An arginine on a loop of uroporphyrin-III methyltransferase marked the site studied here, lying against the CDR3 loops of both chains of an antibody Fv. All structures and outcomes below were computed, by predicting each complex and assessing its interface, and none was measured.

Target sequence: MIIHCKRAYEAASAGDGQRFLVDRLWPRGVSREQLQAQWLKDVAPSTELRQWFDHRAERWDAFRQRYQQELAAHPQLLAPLRDALDAGPVTLVYGARDTEHNQAVALREYLLSHPRRTP

Starting Fv: VH: EVQLVQSGAEVKKPGSSVKVSCKASGGTFLDYTFSWVRQAPGQGLEWMGAIVPIAGVINYAQKFQGRVTITADESTSTAYMELSSLRSEDTAVYYCARREIGYTYFDYWGQGTLVTVSS VL: NFMLTQPHSVSESPGKTVTISCTRSSGSITDALVQWYQQRPGSAPTTVIYENSQRASGVPDRFSGSIDSSSNSASLTISGLKTEDEADYYCQSYDSDVASEVFGGGTKLTVL

Predicted complex (target, then binder):
């Protein structure tokens, strides 16, 4: 599986594959035409979790655990991402300034460690 | 320590142009977006447009398309708004307002620049 | 493109509670987070509520914000009104379709 994480303000490239915005907040200043990503608002961390995290790197480990619990509680929400990964590369788009401690990084980690189970 | 300092008040004739500056101090210029918001006497706040310097993206409110030009100069940490073809209805206080990328609110506003358009 | 509609003015006596509504004309109020700004005469706006219900630093807890999906609106509630609360109040949201900030028309609060 090839999963990229890319800031919303960075230009899209051909190697991105299918692009998904994984943020409850739309990136300010970027139109839908410019972003070229499907908005997966409900896959993003809950508003409560995002507000609690508040981009604080010291909270990163707790944030990752709590977000992965949210993802595990609603596995059906990941279907668009898993379908896209079966077809090729995926890019998780995010708005945050911190490129290492954000929800896209945590989601990538979750998808890589919990691949779709085949019946 | 954080300040948005705008250029001084201007008196302009109909049909002319005005360019208002907004010098930002405090923080890293590329971490912010800058909006221009005007307020005619006794009226509400009216968003005119914004620049996202890190992405080189500029958005204008439809009402001002074709008359407003918003720019930024990273080397001087200054945002600019130029309004052309001035009319008496353009008499207003013009504010710049800053938002940190990843946040939803304007954390600092300039002091405002009064532009008066009269014959 | 959507509009945010606020009452033009509200008034209430000191010590009482006032609620200022902010109704979204199309799409859902939950599509974006709502901010509230206070503006006193001759001054730039300042943030009082952000992200629907979070108080900005230094804002008293008698200010609160809420969202009602059924009426497609946001509300600013100020309890224990003081004369210093007399100001104009603006709700604000974001239109991602056209990358634009949207302000409500503003509400003049008078404390009598």
């Amino acid at each position: 599986m090839i999963i990229h994480c890319k800031r919303a303000y960075e230009a899209a490239s051909a190697g991105d594959g299918q692009r998904f915005l994984v943020d409850r907040l739309w990136p300010r200043g970027v139109s839908r035409e410019q972003l070229q990503a499907q908005w997966l608002k409900d896959v993003a961390p809950s508003t409560e979790l995002r507000q609690w995290f508040d981009h604080r790197a010291e909270r990163w480990d707790a944030f990752r655990q709590r977000y992965q619990q949210e993802l595990a509680a609603h596995p059906q929400l990941l279907a668009p991402l898993r379908d896209a990964l079966d077809a090729g590369p995926v890019t998780l788009v995010y708005g945050a300034r911190d490129t290492e401690h954000n929800q896209a990084v945590a989601l990538r980690e979750y998808l890589l460690s919990h691949p779709r189970r085949t019946p | 320590e954080v300040q948005l300092v705008q250029s001084g008040a201007e008196v302009k004739k109909p049909g002319s142009s005005v360019k208002v500056s907004c010098k930002a101090s405090g923080g890293t210029f590329l971490d912010y977006t800058f909006s221009w918001v005007r307020q005619a006497p006794g009226q509400g706040l009216e968003w005119m447009g914004a620049i996202v310097p890190i992405a080189g993206v500029i958005n204008y409110a439809q009402k001002f398309q074709g008359r407003v030009t918003i720019t930024a100069d990273e080397s001087t940490s200054t945002a600019y708004m130029e309004l052309s073809s001035l009319r008496s209805e353009d008499t207003a206080v013009y504010y710049c307002a800053r938002r940190e990328i990843g946040y939803t609110y304007f954390d600092y506003w300039g002091q405002g620049t009064l532009v008066t358009v009269s014959s | 493109n959507f509009m945010l509609t606020q009452p033009h003015s509200v008034s209430e006596s000191p010590g009482k509670t006032v609620t200022i509504s902010c109704t979204r004309s199309s799409g859902s109020i939950t599509d974006a987070l709502v901010q509230w700004y206070q503006q006193r005469p001759g001054s730039a706006p300042t943030t009082v509520i952000y992200e629907n219900s979070q108080r900005a630093s230094g804002v008293p807890d008698r200010f609160s914000g809420s969202i009602d999906s059924s009426s497609n609106s946001a509300s600013l509630t100020i309890s224990g009104l003081k004369t210093e609360d007399e100001a104009d109040y603006y709700c604000q949201s974001y239109d991602s379709d056209v990358a634009s900030e949207v302000f409500g028309g503003g509400t003049k609060l008078t404390v009598l």

Numbering ran sequentially along each chain, without an antibody scheme. The arginine, target Arg28, formed a salt bridge with light-chain Glu101 and lay against light-chain Tyr94 and heavy-chain Arg99. Elsewhere, CDR-H2 gathered around target Tyr9, heavy-chain Asp31 and Glu100 paired with target Arg97, and CDR-L2 met the target helix bearing Arg50 and Gln51. This design served as the initial lead.

## Round 1

Heavy-chain p.Tyr103Glu ranked lower than the starting design and was dropped. The CDR-H3 tyrosine had rested against target His55, whereas the glutamate variant could not be placed reliably. Loss of aromatic packing was a plausible cause, though no dependable structure supported it.

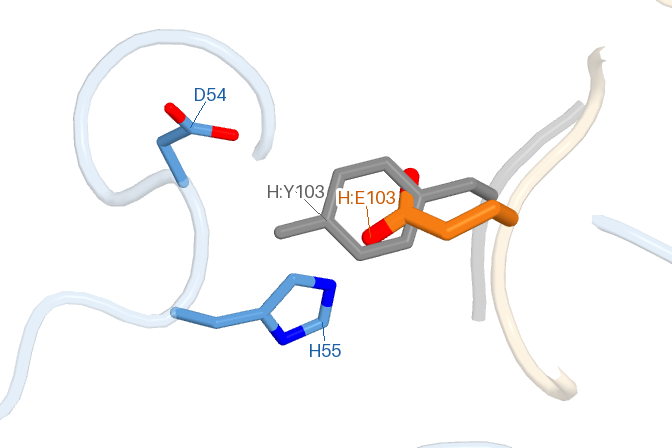
Heavy-chain p.Tyr103Glu, with the old side chain in gray, the new one in orange, and target Asp54 and His55 in blue. The close-ups each come from a single predicted structure, whose polar contacts are dashed; the text follows the consensus of the predictions, so the two can differ.

## Round 2

Heavy-chain p.Ala55Thr was predicted to destabilize the complex, so alanine stayed. This CDR-H2 residue had sat against target Tyr9. A branched, partly polar threonine may have crowded the ring, but the variant's binding mode was too uncertain to tell.

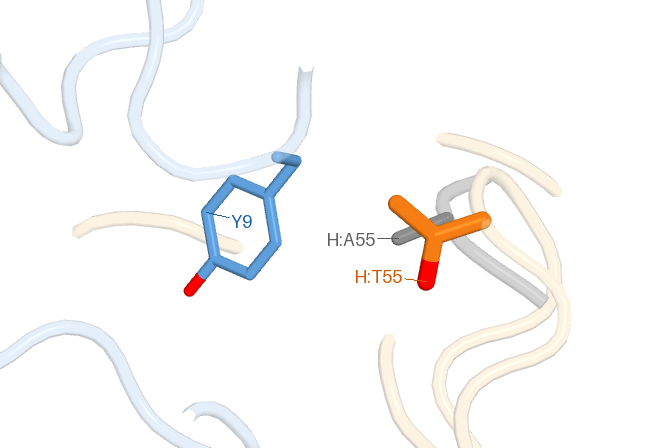
Heavy-chain p.Ala55Thr beside target Tyr9.

## Round 3

With heavy-chain p.Asn59His + light-chain p.Gln54Tyr, predicted binding was weaker, and neither substitution was kept. The CDR-H2 asparagine had touched target Gly29, and the CDR-L2 glutamine had hydrogen-bonded to target Gln51. Both replacements added bulky rings, but without a trustworthy model or separate tests, neither could be blamed.

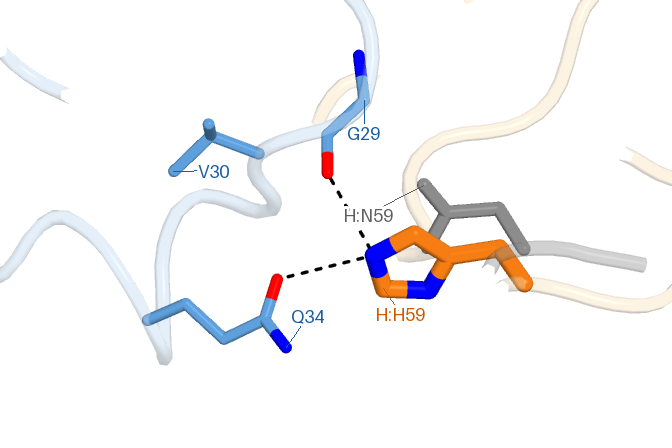
Heavy-chain p.Asn59His near target Gly29, Val30 and Gln34.

## Round 4

Light-chain p.Tyr94Asn increased predicted affinity and became the current lead. In CDR-L3, tyrosine had covered target Trp26 and Arg28 and hydrogen-bonded to the Gly29 backbone. Asparagine retained only the Arg28 contact but added a hydrogen bond to it, while the heavy-chain Gly102 backbone gained one to target His55. A compact amide, able to accept a bond from arginine, perhaps let the loops settle more comfortably.

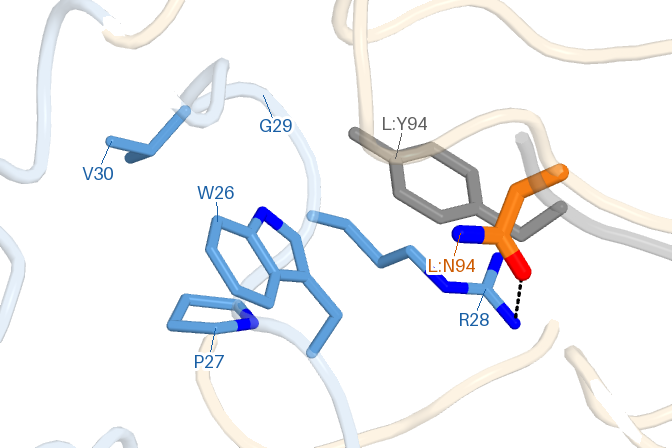
Light-chain p.Tyr94Asn against the target loop from Trp26 to Val30.

## Round 5

Heavy-chain p.Thr104Ala ranked far below the current lead and was set aside. In CDR-H3, threonine had contacted target Leu25 and bonded through its backbone to target Arg28. Alanine offered less surface, which may have unsettled the loop in this background, although the variant gave no reliable geometry to inspect.

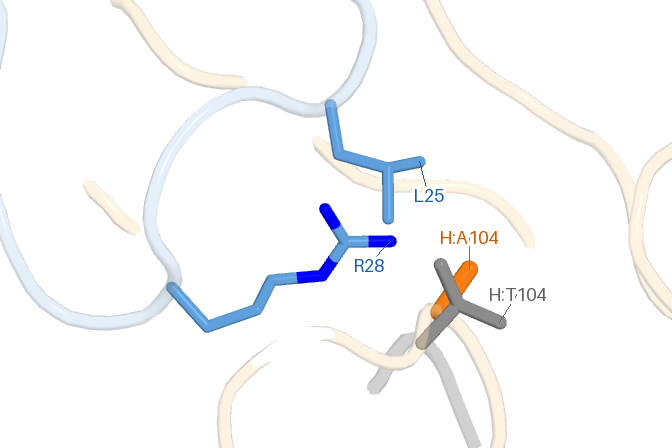
Heavy-chain p.Thr104Ala with target Leu25 and Arg28.

## Round 6

Heavy-chain p.Ile54Phe + p.Arg99Met + p.Thr104Ala was predicted to stabilize the complex greatly, and all three were carried forward. In CDR-H2, isoleucine had reached only target Tyr9, whereas phenylalanine also met Arg7 and Arg97, whose flat cationic groups suit an aromatic neighbor. In CDR-H3, methionine preserved the packing against target Arg28 while removing a positive charge beside it.

Ala104 merely grazed target Leu25 and Arg28. At target Gly29, heavy-chain Val57 replaced Val52 as a contact and heavy-chain Asn59 lost its hydrogen bond; light-chain Asn94 also lost its bond to Arg28. Since the alanine alone had ranked far lower, broader packing, relief of repulsion or both probably drove the gain, but their shares were not separated.

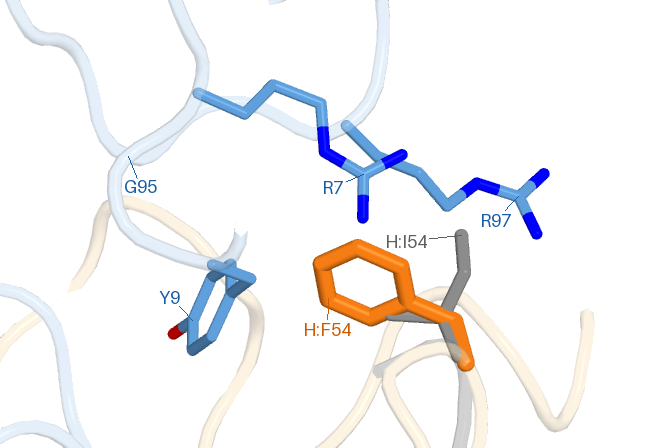
Heavy-chain p.Ile54Phe among target Arg7, Tyr9, Gly95 and Arg97, with the old binder laid onto the new pose.

## Round 7

Heavy-chain p.Thr28Asn + light-chain p.Gln54Tyr ranked higher and became the current lead. Position 28 in CDR-H1 only brushed target Arg97, before and after. The light-chain glutamine had by now almost left target Gln51, while tyrosine lay along target Thr47 and Glu48 and hydrogen-bonded to the latter. The light-chain Asp31 backbone also gained a bond to target Lys41. These contacts pointed toward the tyrosine, but it was not tested alone and had been part of the lower-ranked pair in round 3.

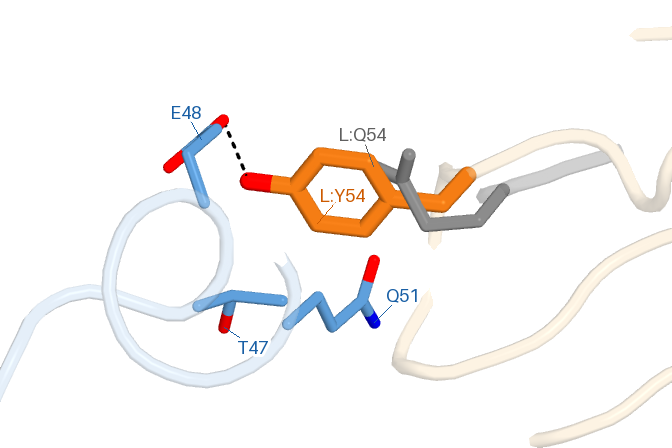
Light-chain p.Gln54Tyr beside target Thr47, Glu48 and Gln51.

## Round 8

Light-chain p.Asp31Gly + p.Glu51Arg decreased predicted affinity and was rejected. Glu51 in CDR-L2 had formed a salt bridge with target Arg50 and hydrogen bonds with Thr47 and Gln51. Arginine kept only the Thr47 bond, while packing against Thr47 and Leu25. Glycine in CDR-L1 lost the backbone bond to target Lys41. Charge reversal near Arg50 seemed the likelier cost, though it was not isolated.

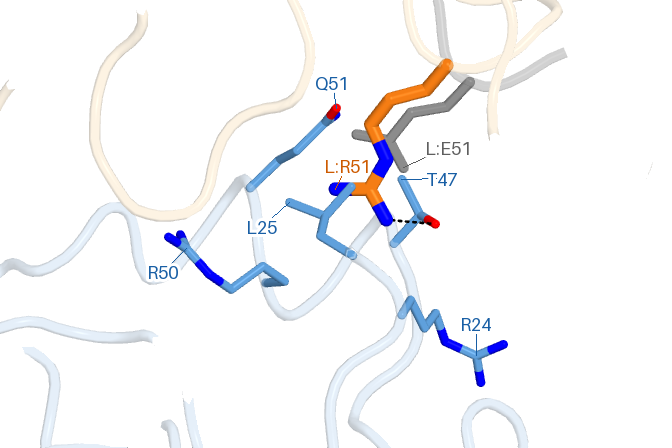
Light-chain p.Glu51Arg among target Arg24, Leu25, Thr47, Arg50 and Gln51.

## Round 9

Heavy-chain p.Gly102Glu + p.Tyr103Val left predicted binding about the same, and the current lead stood. Glutamate kept the backbone bond to target Arg50 and added contacts with His55 and Ala96, including a hydrogen bond to the Ala96 backbone, but approached the like-charged Asp23. Valine gave up tyrosine's contacts with target Gln51 and Asp54, and light-chain Glu51 lost its bond to Gln51. Gains and losses apparently cancelled.

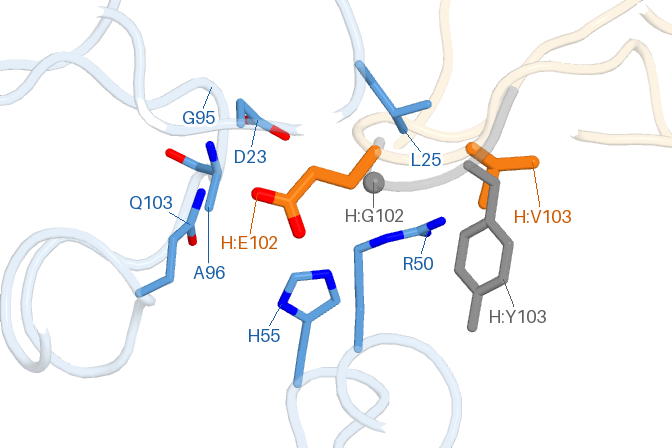
Heavy-chain p.Gly102Glu + p.Tyr103Val with target residues including Asp23, Leu25, Arg50, His55 and Ala96.

## Round 10

Light-chain p.Asn94Tyr + p.Asp97Asn was expected to hurt binding and was not retained. Tyrosine recovered its contacts with target Trp26 and Gly29, while the neutral amide at 97 reduced a salt bridge with target Arg32 to a hydrogen bond. Light-chain Asp31 and Ala99 lost their respective contacts with target Lys41 and Val30. Either CDR-L3 substitution could have contributed.

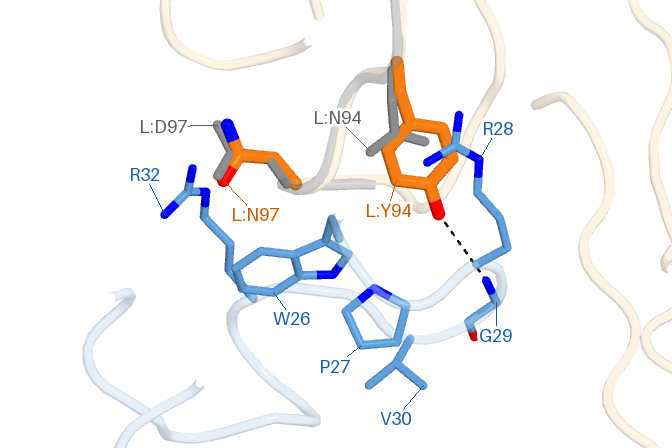
Light-chain p.Asn94Tyr + p.Asp97Asn along target Trp26 to Val30 and Arg32.

## Round 11

Heavy-chain p.Tyr103Glu ranked level with the current lead and was not adopted. Tyrosine's packing with target Gln51 and hydrogen bond to Asp54 gave way to a salt bridge with target Arg50, while light-chain bonds to target Lys41 and Gln51 disappeared. The charge pair plausibly offset these losses, and the contrast with round 1 suggested that tolerance here depended on the surrounding interface.

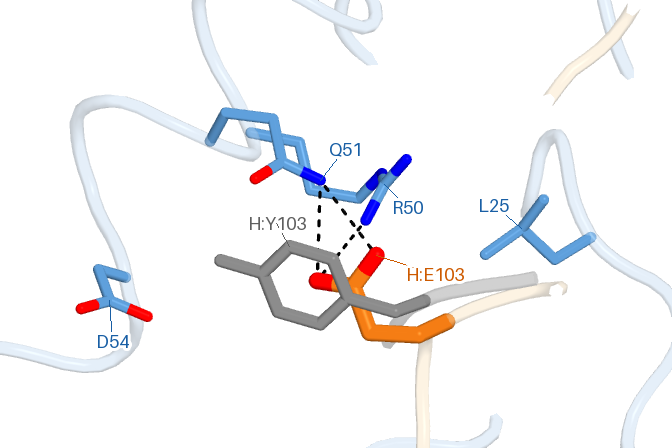
Heavy-chain p.Tyr103Glu near target Leu25, Arg50, Gln51 and Asp54.

## Round 12

Heavy-chain p.Ile101Met + light-chain p.Tyr54Val + light-chain p.Asn94His was predicted to destabilize the complex, leaving the current lead in place. Methionine kept the backbone bond to target His55 and reached Tyr9, and histidine contacted target Trp26 and bonded to Arg28. Valine, however, scarcely reached the target helix, and the light-chain Asp31 bond to Lys41 was lost. Losing the ring at 54 or adding one at 94 may have outweighed the new contacts.

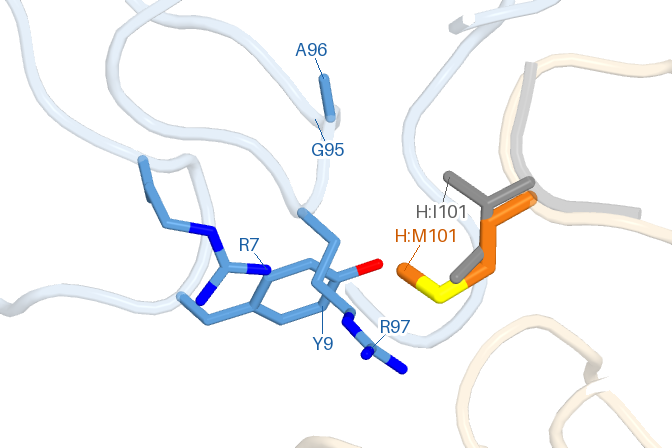
Heavy-chain p.Ile101Met among target Arg7, Tyr9, Gly95, Ala96 and Arg97.

## Round 13

Light-chain p.Asn94Tyr alone weakened predicted binding, so asparagine stayed. The ring again added contacts with target Trp26 and Gly29, but light-chain Asp31 and Ala99 again lost theirs with target Lys41 and Val30. Together with round 4, this suggested that bulk here gained local contact at the expense of the wider fit.

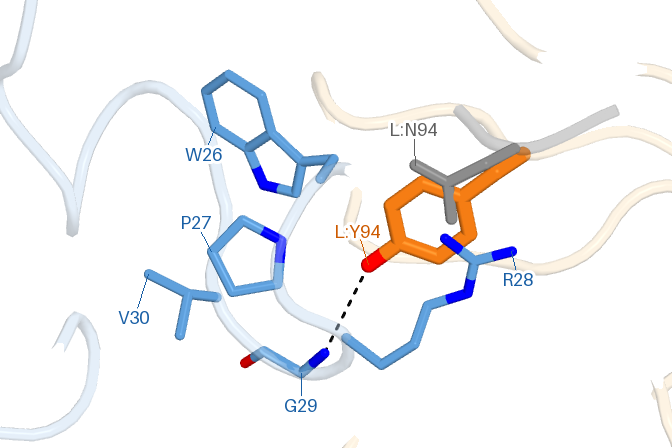
Light-chain p.Asn94Tyr against target Trp26, Pro27, Arg28, Gly29 and Val30.

## Round 14

Predicted affinity was essentially unchanged by light-chain p.Tyr54Phe, and the current lead kept its tyrosine. Phenylalanine lay against target Thr47 and Gln51, giving up Glu48, and the light-chain Asp31 bond to target Lys41 was lost. The ring therefore seemed to matter more than its hydroxyl.

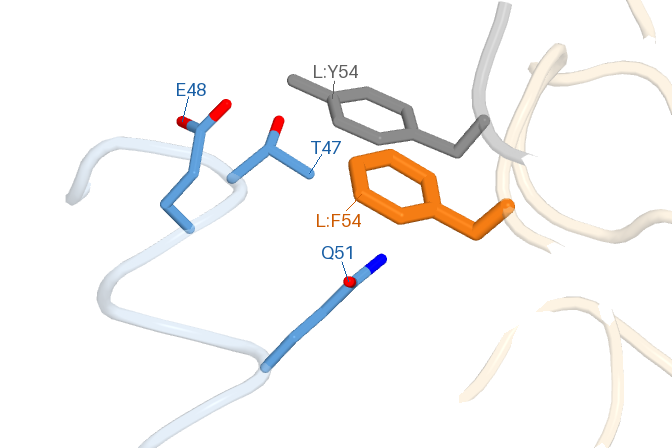
Light-chain p.Tyr54Phe beside target Thr47, Glu48 and Gln51.

## Round 15

Light-chain p.Leu33Pro was expected to help binding and was carried forward. Both residues contacted target Leu25 from CDR-L1, but with proline, heavy-chain Ala104 and light-chain Glu51 also closed onto it. Light-chain Asn94 regained its hydrogen bond to target Arg28, although light-chain Asp31 lost its bond to Lys41. The smaller, more rigid residue may have allowed its neighbors a closer approach.

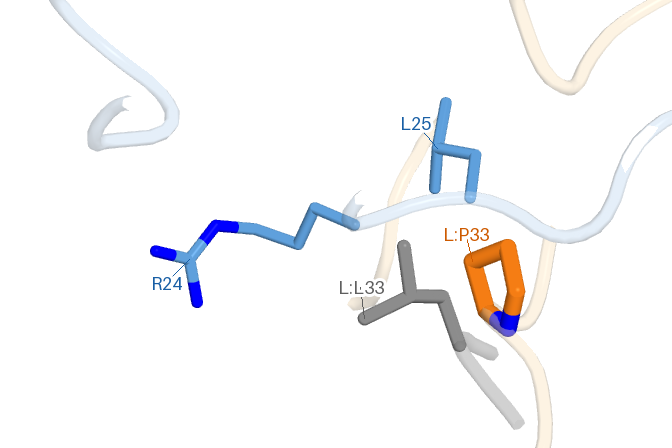
Light-chain p.Leu33Pro beside target Arg24 and Leu25.

## The resulting design

The round 15 design ranked highest overall, far above the start, and its interface was modelled with confidence. It carried heavy-chain p.Thr28Asn + p.Ile54Phe + p.Arg99Met + p.Thr104Ala and light-chain p.Leu33Pro + p.Gln54Tyr + p.Tyr94Asn.

Final Fv: VH: EVQLVQSGAEVKKPGSSVKVSCKASGGNFLDYTFSWVRQAPGQGLEWMGAIVPFAGVINYAQKFQGRVTITADESTSTAYMELSSLRSEDTAVYYCARMEIGYAYFDYWGQGTLVTVSS VL: NFMLTQPHSVSESPGKTVTISCTRSSGSITDAPVQWYQQRPGSAPTTVIYENSYRASGVPDRFSGSIDSSSNSASLTISGLKTEDEADYYCQSNDSDVASEVFGGGTKLTVL

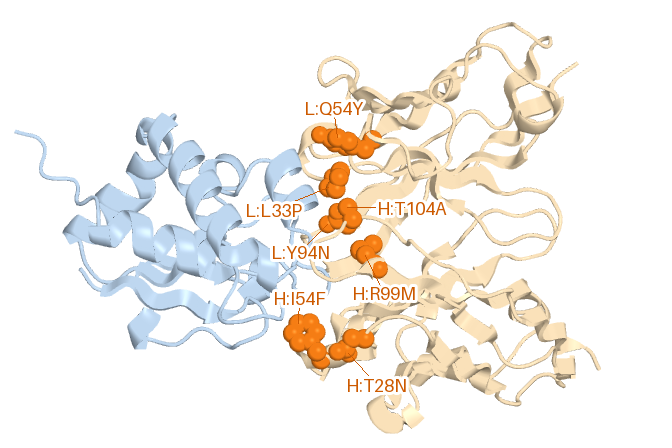
The whole final complex, with the target in pale blue, the binder in pale orange and side chains differing from the start as orange spheres.

The predictions favored a binder that accommodated this target's arginines. Acidic side chains at heavy-chain 31 and light-chain 51, 97 and 101 paired with target Arg97, Arg50, Arg32 and Arg28, respectively. Around Arg28, the best designs also placed a neutral methionine at heavy-chain 99 and a small amide at light-chain 94. They had aromatic rings at heavy-chain 54, against target Arg7, Tyr9 and Arg97, and at light-chain 54, against the helix at Thr47. Proline was preferred to leucine at light-chain 33 beside target Leu25, while CDR-H3 bonded largely through its backbone, and heavy-chain 103 tolerated change in the later background.

The predictions argued against tyrosine at light-chain 94, threonine at heavy-chain 55, and trimming heavy-chain 104 without accompanying changes. Less directly, from combined substitutions, they disfavored a short side chain at light-chain 54 and positive charge facing target Arg28 or Arg50.